The target is the Type II bacterial toxin-antitoxin system ParE-like toxin domain-containing protein.

Target sequence: MSEEQNEKKIEVYQTRRFAKALDKLSEALQAIVEDEIDTIVANPTIGEQKRGDLSFLRVHKFQLNNRLTLLGYSWVEDKLELYLLSVGPHENFYQQQKQHRKADLTLIG

Starting binder: NKESAEDKKIRRKVEIEIFGKDVEEVATPEGRARARKILEEFSDDELRRLYRYLKGQAENYYEQRANRVVRRIIKSILRERAAKRAQ

Backbone model:
Amino acid sequence: MSEEQNEKKIEVYQTRRFAKALDKLSEALQAIVEDEIDTIVANPTIGEQKRGDLSFLRVHKFQLNNRLTLLGYSWVEDKLELYLLSVGPHENFYQQQKQHRKADLTLIG
Amino acid sequence: NKESAEDKKIRRKVEIEIFGKDVEEVATPEGRARARKILEEFSDDELRRLYRYLKGQAENYYEQRANRVVRRIIKSILRERAAKRAQ
């Protein structure tokens, strides 16, 4: 009898704006955000799921350079797909996600 | 934007020798050491072309993370070479 187990692997995708935001950070700050992404991948439901027209969005909050920072992502459980959408300060964060809603939903499918 | 034959050779070497089968391992200490050894064989011009190529965006997060690691190594190599010339 095989002792091999089926491994579930989460595919992690990102928007252009997420990648650009991360690229603008110093190497030390990038490492912090990458650690938070690892935390999300280990537990994709950790971020607070939003409601209404942002119901596709979960938000994980953390400190980056002593500033409250929000990471917006979508978790598609039945496909095991995680979509990193945006990262930045709280100011205008949700308004920005509404502006990107159509493009984000197209990416997620 | 057409890719030159030289750029294609550099891209293929990076894809085969640095990224390989598991792009996630590029960020490990072992993966970074291997990548650096390979990248030190390139000229300054080749490294700058590769850096520009790797600045593009990838949909897969781990591929983009590996691109950032390689870009950092390229900058480190170029800085060391510049410092050596100034001595």

All structures and binding changes described here are computational predictions, not experimental observations.

The first design changes binder glutamine 57 to phenylalanine, asparagine 60 to leucine, glutamine 64 to arginine and arginine 68 to lysine. Originally, Gln57 rests on target Arg16, Asn60 makes little contact, Gln64 touches target Gln14, and Arg68 touches target Leu22 while forming salt bridges to Asp23 and Glu34. The design is predicted to bind better and becomes the baseline. Phe57 covers target Gln14, Thr15, Arg16 and Ala19, Leu60 meets target Tyr13, and Arg64 and Lys68 both pair with target Asp23. The extra loop packing may outweigh the salt bridges lost elsewhere.

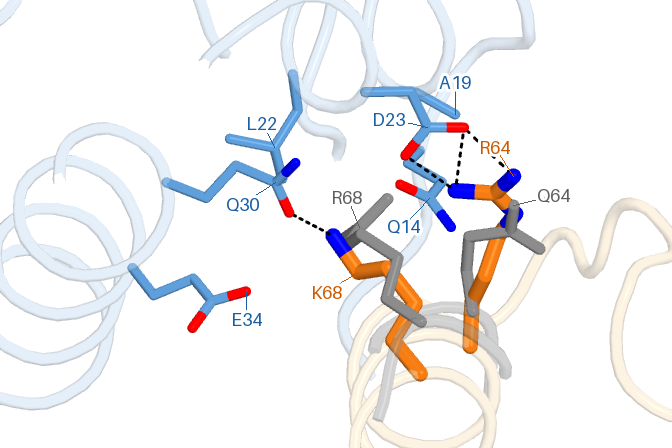
Arginine 68 to lysine and glutamine 64 to arginine near target Asp23 and Glu34, with old side chains gray, new ones orange and target residues blue. Dashes in these pictures mark polar contacts in a single prediction; the text counts only contacts that most of the models share.

Next come alanine 58 to phenylalanine, glutamate 59 to glutamine, leucine 60 to asparagine and lysine 68 to leucine. In the baseline, the backbones of Ala58 and Glu59 hydrogen-bond to target Gln14, Leu60 touches target Tyr13, and Lys68 engages target Asp23, Gln30 and Glu34. Predicted binding is far worse. Gln59 picks up target Tyr13, but Asn60 and Leu68 hardly reach the target. Removing a positive charge between two acids is one plausible cost.

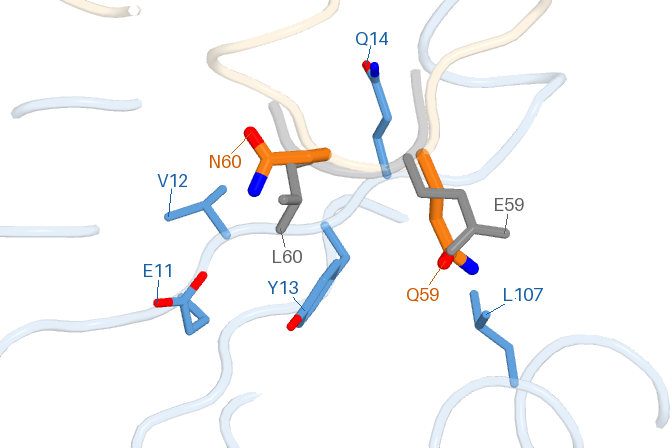
Glutamate 59 to glutamine and leucine 60 to asparagine beside target Tyr13 and Gln14.

Three mutations fall in the binder's interface helix: tyrosine 61 to phenylalanine, lysine 68 to asparagine and arginine 72 to histidine. Tyr61 shares a backbone hydrogen bond with target Val12 and nestles against Val12, Gln14, Ile37 and Leu84. Lys68 pairs with target Asp23 and Glu34, while Arg72 holds target Glu27 and Gln30. This design is predicted to bind far worse, with no reliable placement on the target. Losing a hydroxyl and two positive charges could explain that.

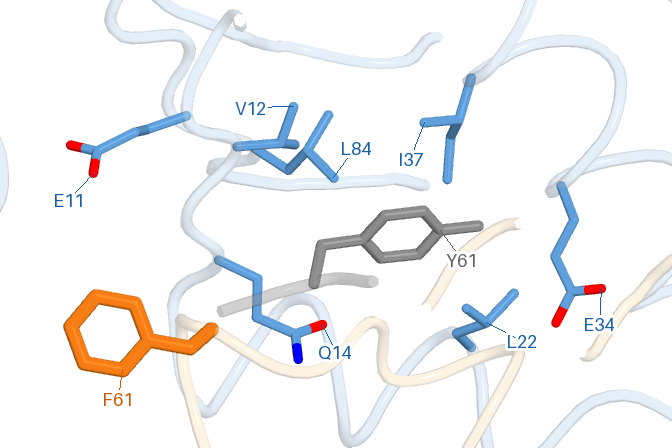
Tyrosine 61 to phenylalanine, overlaid on the baseline pose near target Val12, Ile37 and Leu84.

Another design combines phenylalanine 57 to tyrosine, alanine 58 to glycine and tyrosine 61 to leucine. All three old residues contact target Gln14, and Tyr61 also reaches the hydrophobic patch around target Val12. The prediction is much worse binding, with uncertain geometry. Glycine may loosen the loop, and leucine may fit the patch less well than a ring.

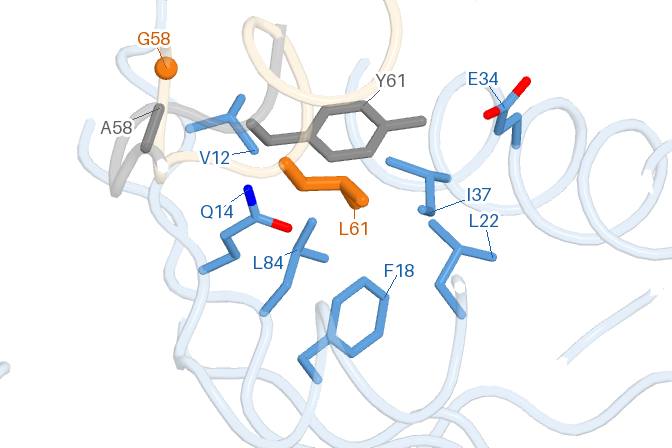
Tyrosine 61 to leucine and alanine 58 to glycine, overlaid on the baseline pose near target Val12 and Gln14.

Arginine 64 to lysine and arginine 65 to aspartate alter helix residues that pair with target Asp23 and Asp38, respectively. The pair is predicted to bind far worse. No dependable complex emerges, but Asp65 would probably be repelled by target Glu34 and Asp38.

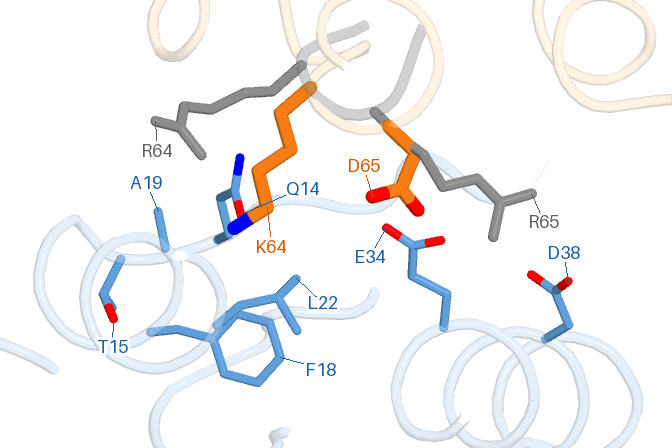
Arginine 64 to lysine and arginine 65 to aspartate, overlaid on the baseline pose near target Ala19, Glu34 and Asp38.

The next set is phenylalanine 57 to lysine, glutamate 59 to lysine, tyrosine 61 to valine and tyrosine 62 to leucine. The first two residues contact target Gln14, both tyrosines lie against target Val12, and Tyr62 also meets target Asp38 and Val41. Binding is expected to be far worse, and the new contacts are uncertain. Removing three aromatic rings likely strips away much of the packing.

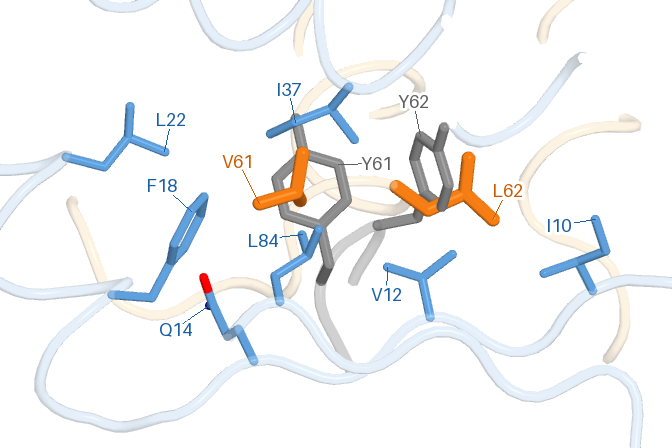
Tyrosine 61 to valine and tyrosine 62 to leucine near target Val12, Ile37 and Leu84.

Glutamate 59 to leucine is then paired with arginine 64 to glutamine. Glu59 holds target Gln14 through its backbone, while Arg64 touches target Ala19 and pairs with Asp23. Predicted binding is better, so both mutations join the baseline. Leu59 keeps the backbone bond and adds packing against target Tyr13, Gln64 returns to target Gln14, and Arg65 regains its salt bridge to target Glu34. The added packing may help, and a salt bridge from position 64 appears dispensable.

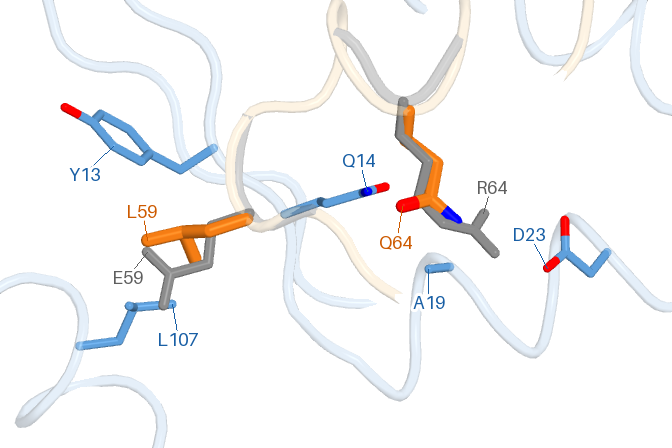
Glutamate 59 to leucine and arginine 64 to glutamine near target Tyr13, Gln14 and Asp23.

Leucine 60 to arginine and lysine 68 to proline replace one residue lying on target Tyr13 and another bonded to target Asp23 and Gln30. The result is predicted to bind far worse and has no trustworthy pose. Proline probably distorts the helix as well as removing a charge.

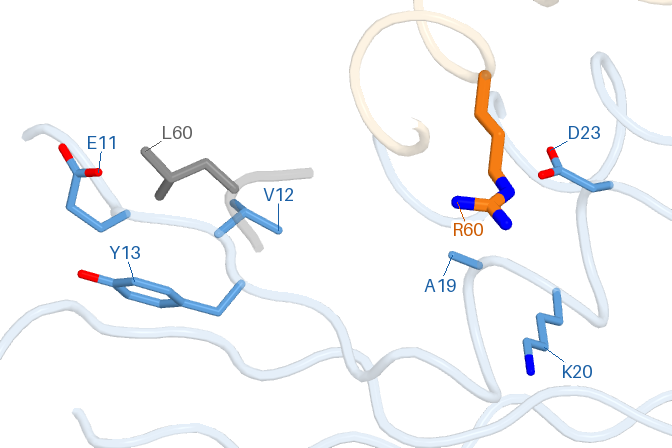
Leucine 60 to arginine, overlaid on the baseline pose near target Glu11 and Tyr13.

The following design takes phenylalanine 57 to glutamine, tyrosine 61 to glycine and arginine 65 to tyrosine. These residues cover, respectively, the target's Arg16 region, its Val12 patch, and its Glu34 and Asp38. Modelled binding is far worse, with no settled orientation. Glycine would leave the patch uncovered, and tyrosine cannot replace the salt bridges.

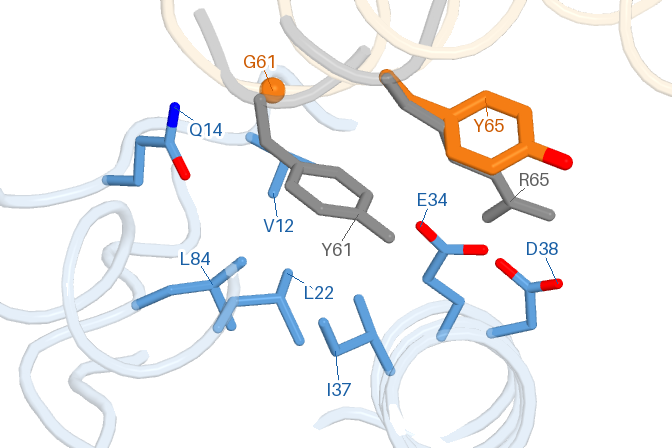
Tyrosine 61 to glycine and arginine 65 to tyrosine, overlaid on the baseline pose near target Val12, Glu34 and Asp38.

Glutamate 24 to serine, leucine 59 to alanine, tyrosine 61 to phenylalanine and arginine 65 to lysine come together. Glu24 only grazes target Lys9, whereas the others engage target Tyr13, the Val12 patch, and Glu34 and Asp38. This design is predicted to bind far worse. Its contacts cannot be assigned, so either conservative swap could matter, as could the smaller side chain at 59.

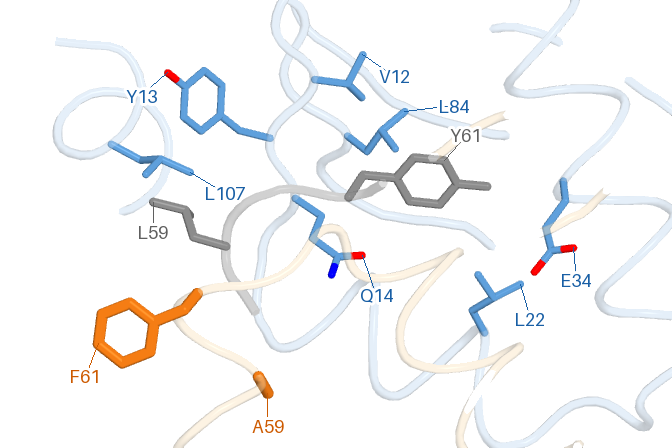
Tyrosine 61 to phenylalanine and leucine 59 to alanine, overlaid on the baseline pose near target Val12 and Tyr13.

Next are leucine 59 to methionine, leucine 60 to methionine, glutamine 64 to glycine and arginine 72 to tyrosine. The leucines touch target Tyr13, Gln64 touches target Gln14, and Arg72 holds target Glu27 and Gln30. Far worse binding is predicted, without a clear docking arrangement. A helix weakened by glycine and a missing salt bridge are both possible causes.

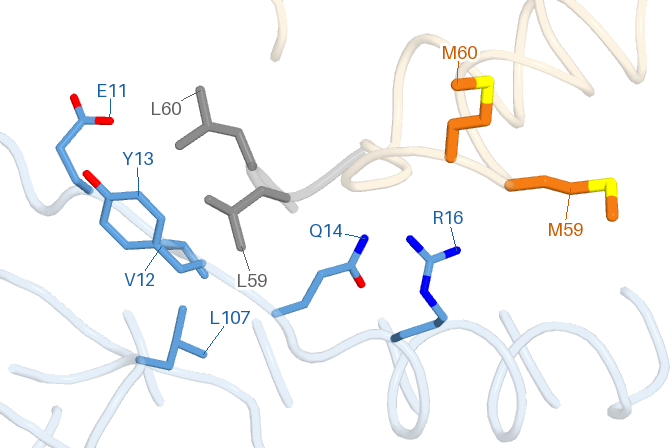
Leucine 59 to methionine and leucine 60 to methionine, overlaid on the baseline pose around target Tyr13.

Leucine 59 to lysine and tyrosine 61 to histidine change the residues whose backbones pair with the target strand at Gln14 and Val12. The design is expected to bind much worse, and its placement is unreliable. More polar side chains may provide too little packing to support that pairing.

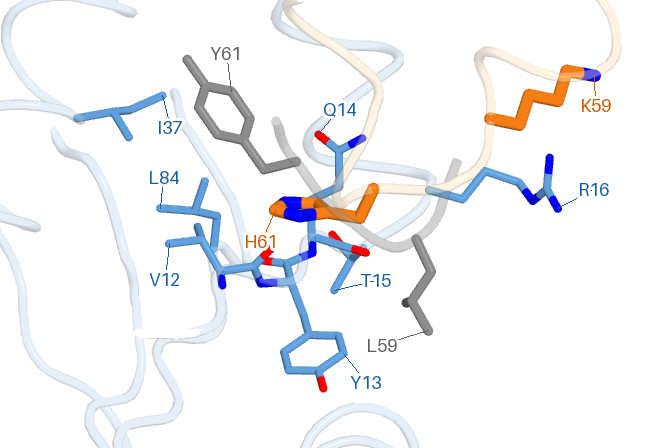
Tyrosine 61 to histidine and leucine 59 to lysine, overlaid on the baseline pose along target Val12, Tyr13 and Gln14.

Alanine 58 to asparagine, arginine 65 to lysine and arginine 72 to isoleucine involve a backbone contact with target Gln14 and salt bridges to target Glu34, Asp38 and Glu27. Predicted binding is far worse. With no credible structure, a weaker grip on the target's acidic helix is only a guess at the reason.

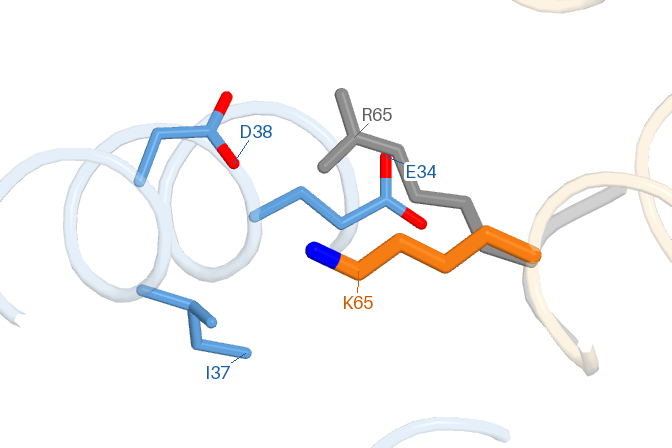
Arginine 65 to lysine, overlaid on the baseline pose near target Glu34, Ile37 and Asp38.

Another design carries phenylalanine 57 to leucine, leucine 59 to glutamate, tyrosine 62 to histidine and glutamine 64 to tyrosine. Together, the old residues line the target from Val12 to Arg16, with Tyr62 also bonded to target Asp38. It is predicted to bind far worse, leaving the contacts unresolved. Reduced packing along the strand, or crowding by Tyr64, may contribute.

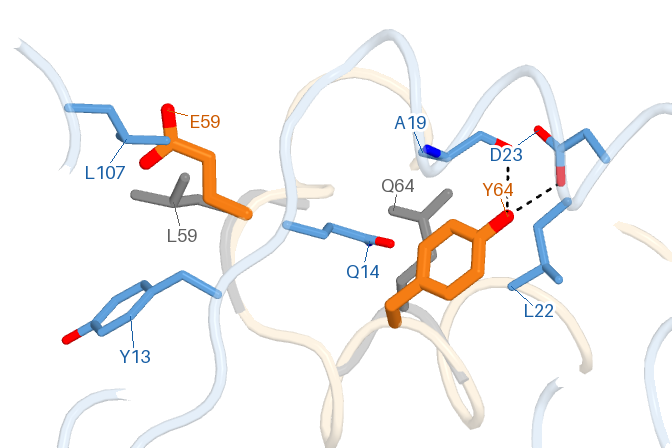
Glutamine 64 to tyrosine and leucine 59 to glutamate near target Tyr13, Gln14 and Ala19.

Glutamate 24 to methionine, phenylalanine 57 to tyrosine and leucine 60 to lysine follow. Glu24 skims target Lys9, Phe57 covers target Gln14 through Arg16 and Ala19, and Leu60 rests on target Tyr13. This combination is predicted to bind better and becomes the baseline. Tyr57 keeps the ring contacts and adds a hydrogen bond to the backbone of target Gln14, a residue that Gln64 now hydrogen-bonds to as well. Lys60 still lies on target Tyr13, and Met24 has no consistent partner. The new bonds may explain the gain, although Tyr57 does not rescue the earlier design that also replaces Ala58 and Tyr61.

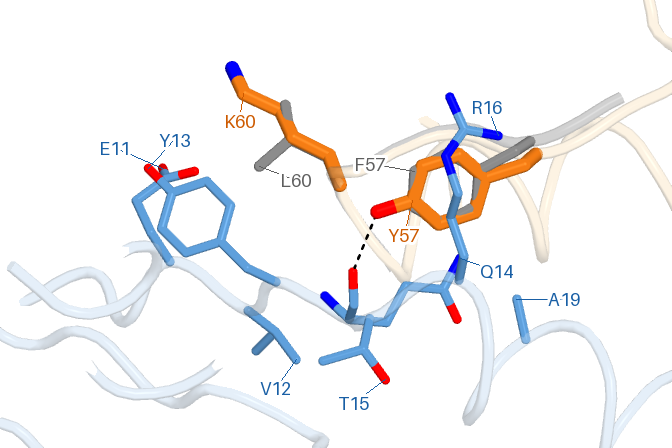
Phenylalanine 57 to tyrosine and leucine 60 to lysine beside target Tyr13, Gln14 and Arg16.

Tyrosine 57 to phenylalanine and arginine 65 to tyrosine alter the ring bonded to target Gln14 and the charge paired with target Glu34 and Asp38. The design is predicted to bind worse. Both positions retain their packing but lose those polar bonds. New salt bridges from Lys60 to target Glu11 and from Lys68 to target Glu34, in place of Asp23, apparently do not compensate.

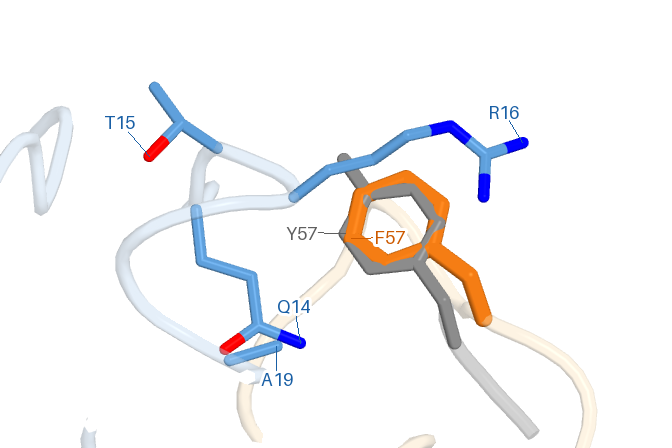
Tyrosine 57 to phenylalanine against target Gln14, Thr15, Arg16 and Ala19.

Tyrosine 57 to phenylalanine also appears with alanine 58 to valine, lysine 60 to glutamate and tyrosine 61 to asparagine. All four old residues contact the target strand between Val12 and Gln14. Computed binding is far worse, with no well-defined pose. Asn61 probably covers the hydrophobic patch poorly, and Glu60 may repel target Glu11.

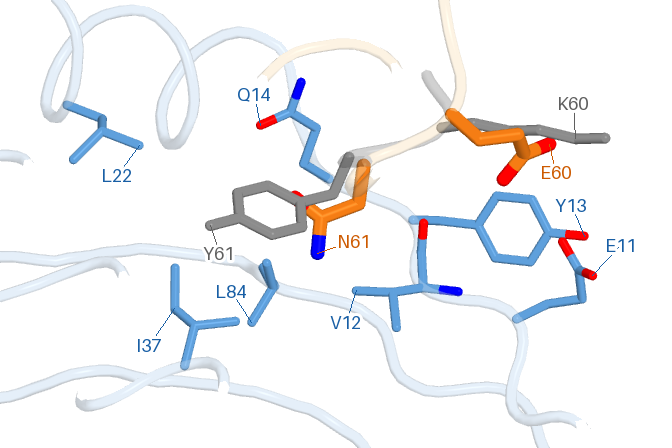
Tyrosine 61 to asparagine and lysine 60 to glutamate, overlaid on the baseline pose near target Glu11, Val12 and Ile37.

The best design overall differs from the start by Met24, Tyr57, Leu59, Lys60 and Lys68. It is predicted to bind far better than the starting binder, with a confidently modelled interface.

Final sequence: NKESAEDKKIRRKVEIEIFGKDVMEVATPEGRARARKILEEFSDDELRRLYRYLKGYALKYYEQRANKVVRRIIKSILRERAAKRAQ

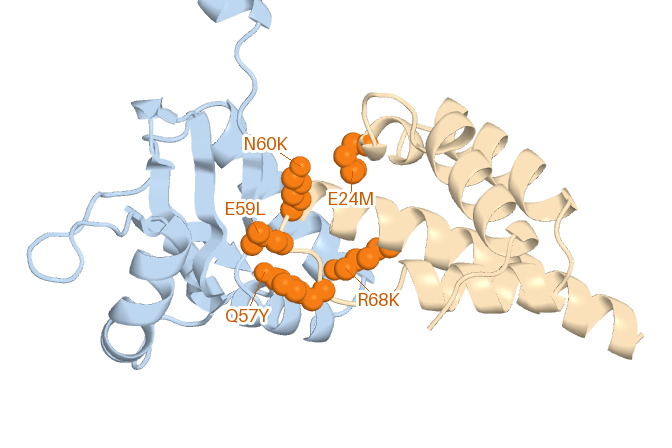
The final complex, with the target pale blue, the binder pale orange and side chains that differ from the start as orange spheres.

For this target, the predictions favor a binder that follows the strand at Val12 to Gln14, making backbone hydrogen bonds from binder positions 58, 59 and 61. Position 57 suits an aromatic ring, preferably tyrosine. Leucine at 59 and leucine or lysine at 60 supply aliphatic carbons to cover target Tyr13, and glutamine at 64 can bond to target Gln14. Tyrosines at 61 and 62 cover the patch around target Val12. Every design replacing Tyr61, even with phenylalanine, is predicted to bind far worse, although none changes it alone.

Along the binder helix, the predictions favor positive charges facing the target's acids: Arg65 for Glu34 and Asp38, Lys68 for Asp23, and Arg72 for Glu27. They disfavor combinations that neutralize or reverse those charges, shorten Arg65 to lysine, remove the aromatic rings, replace Ala58, or put glycine or proline into the helix.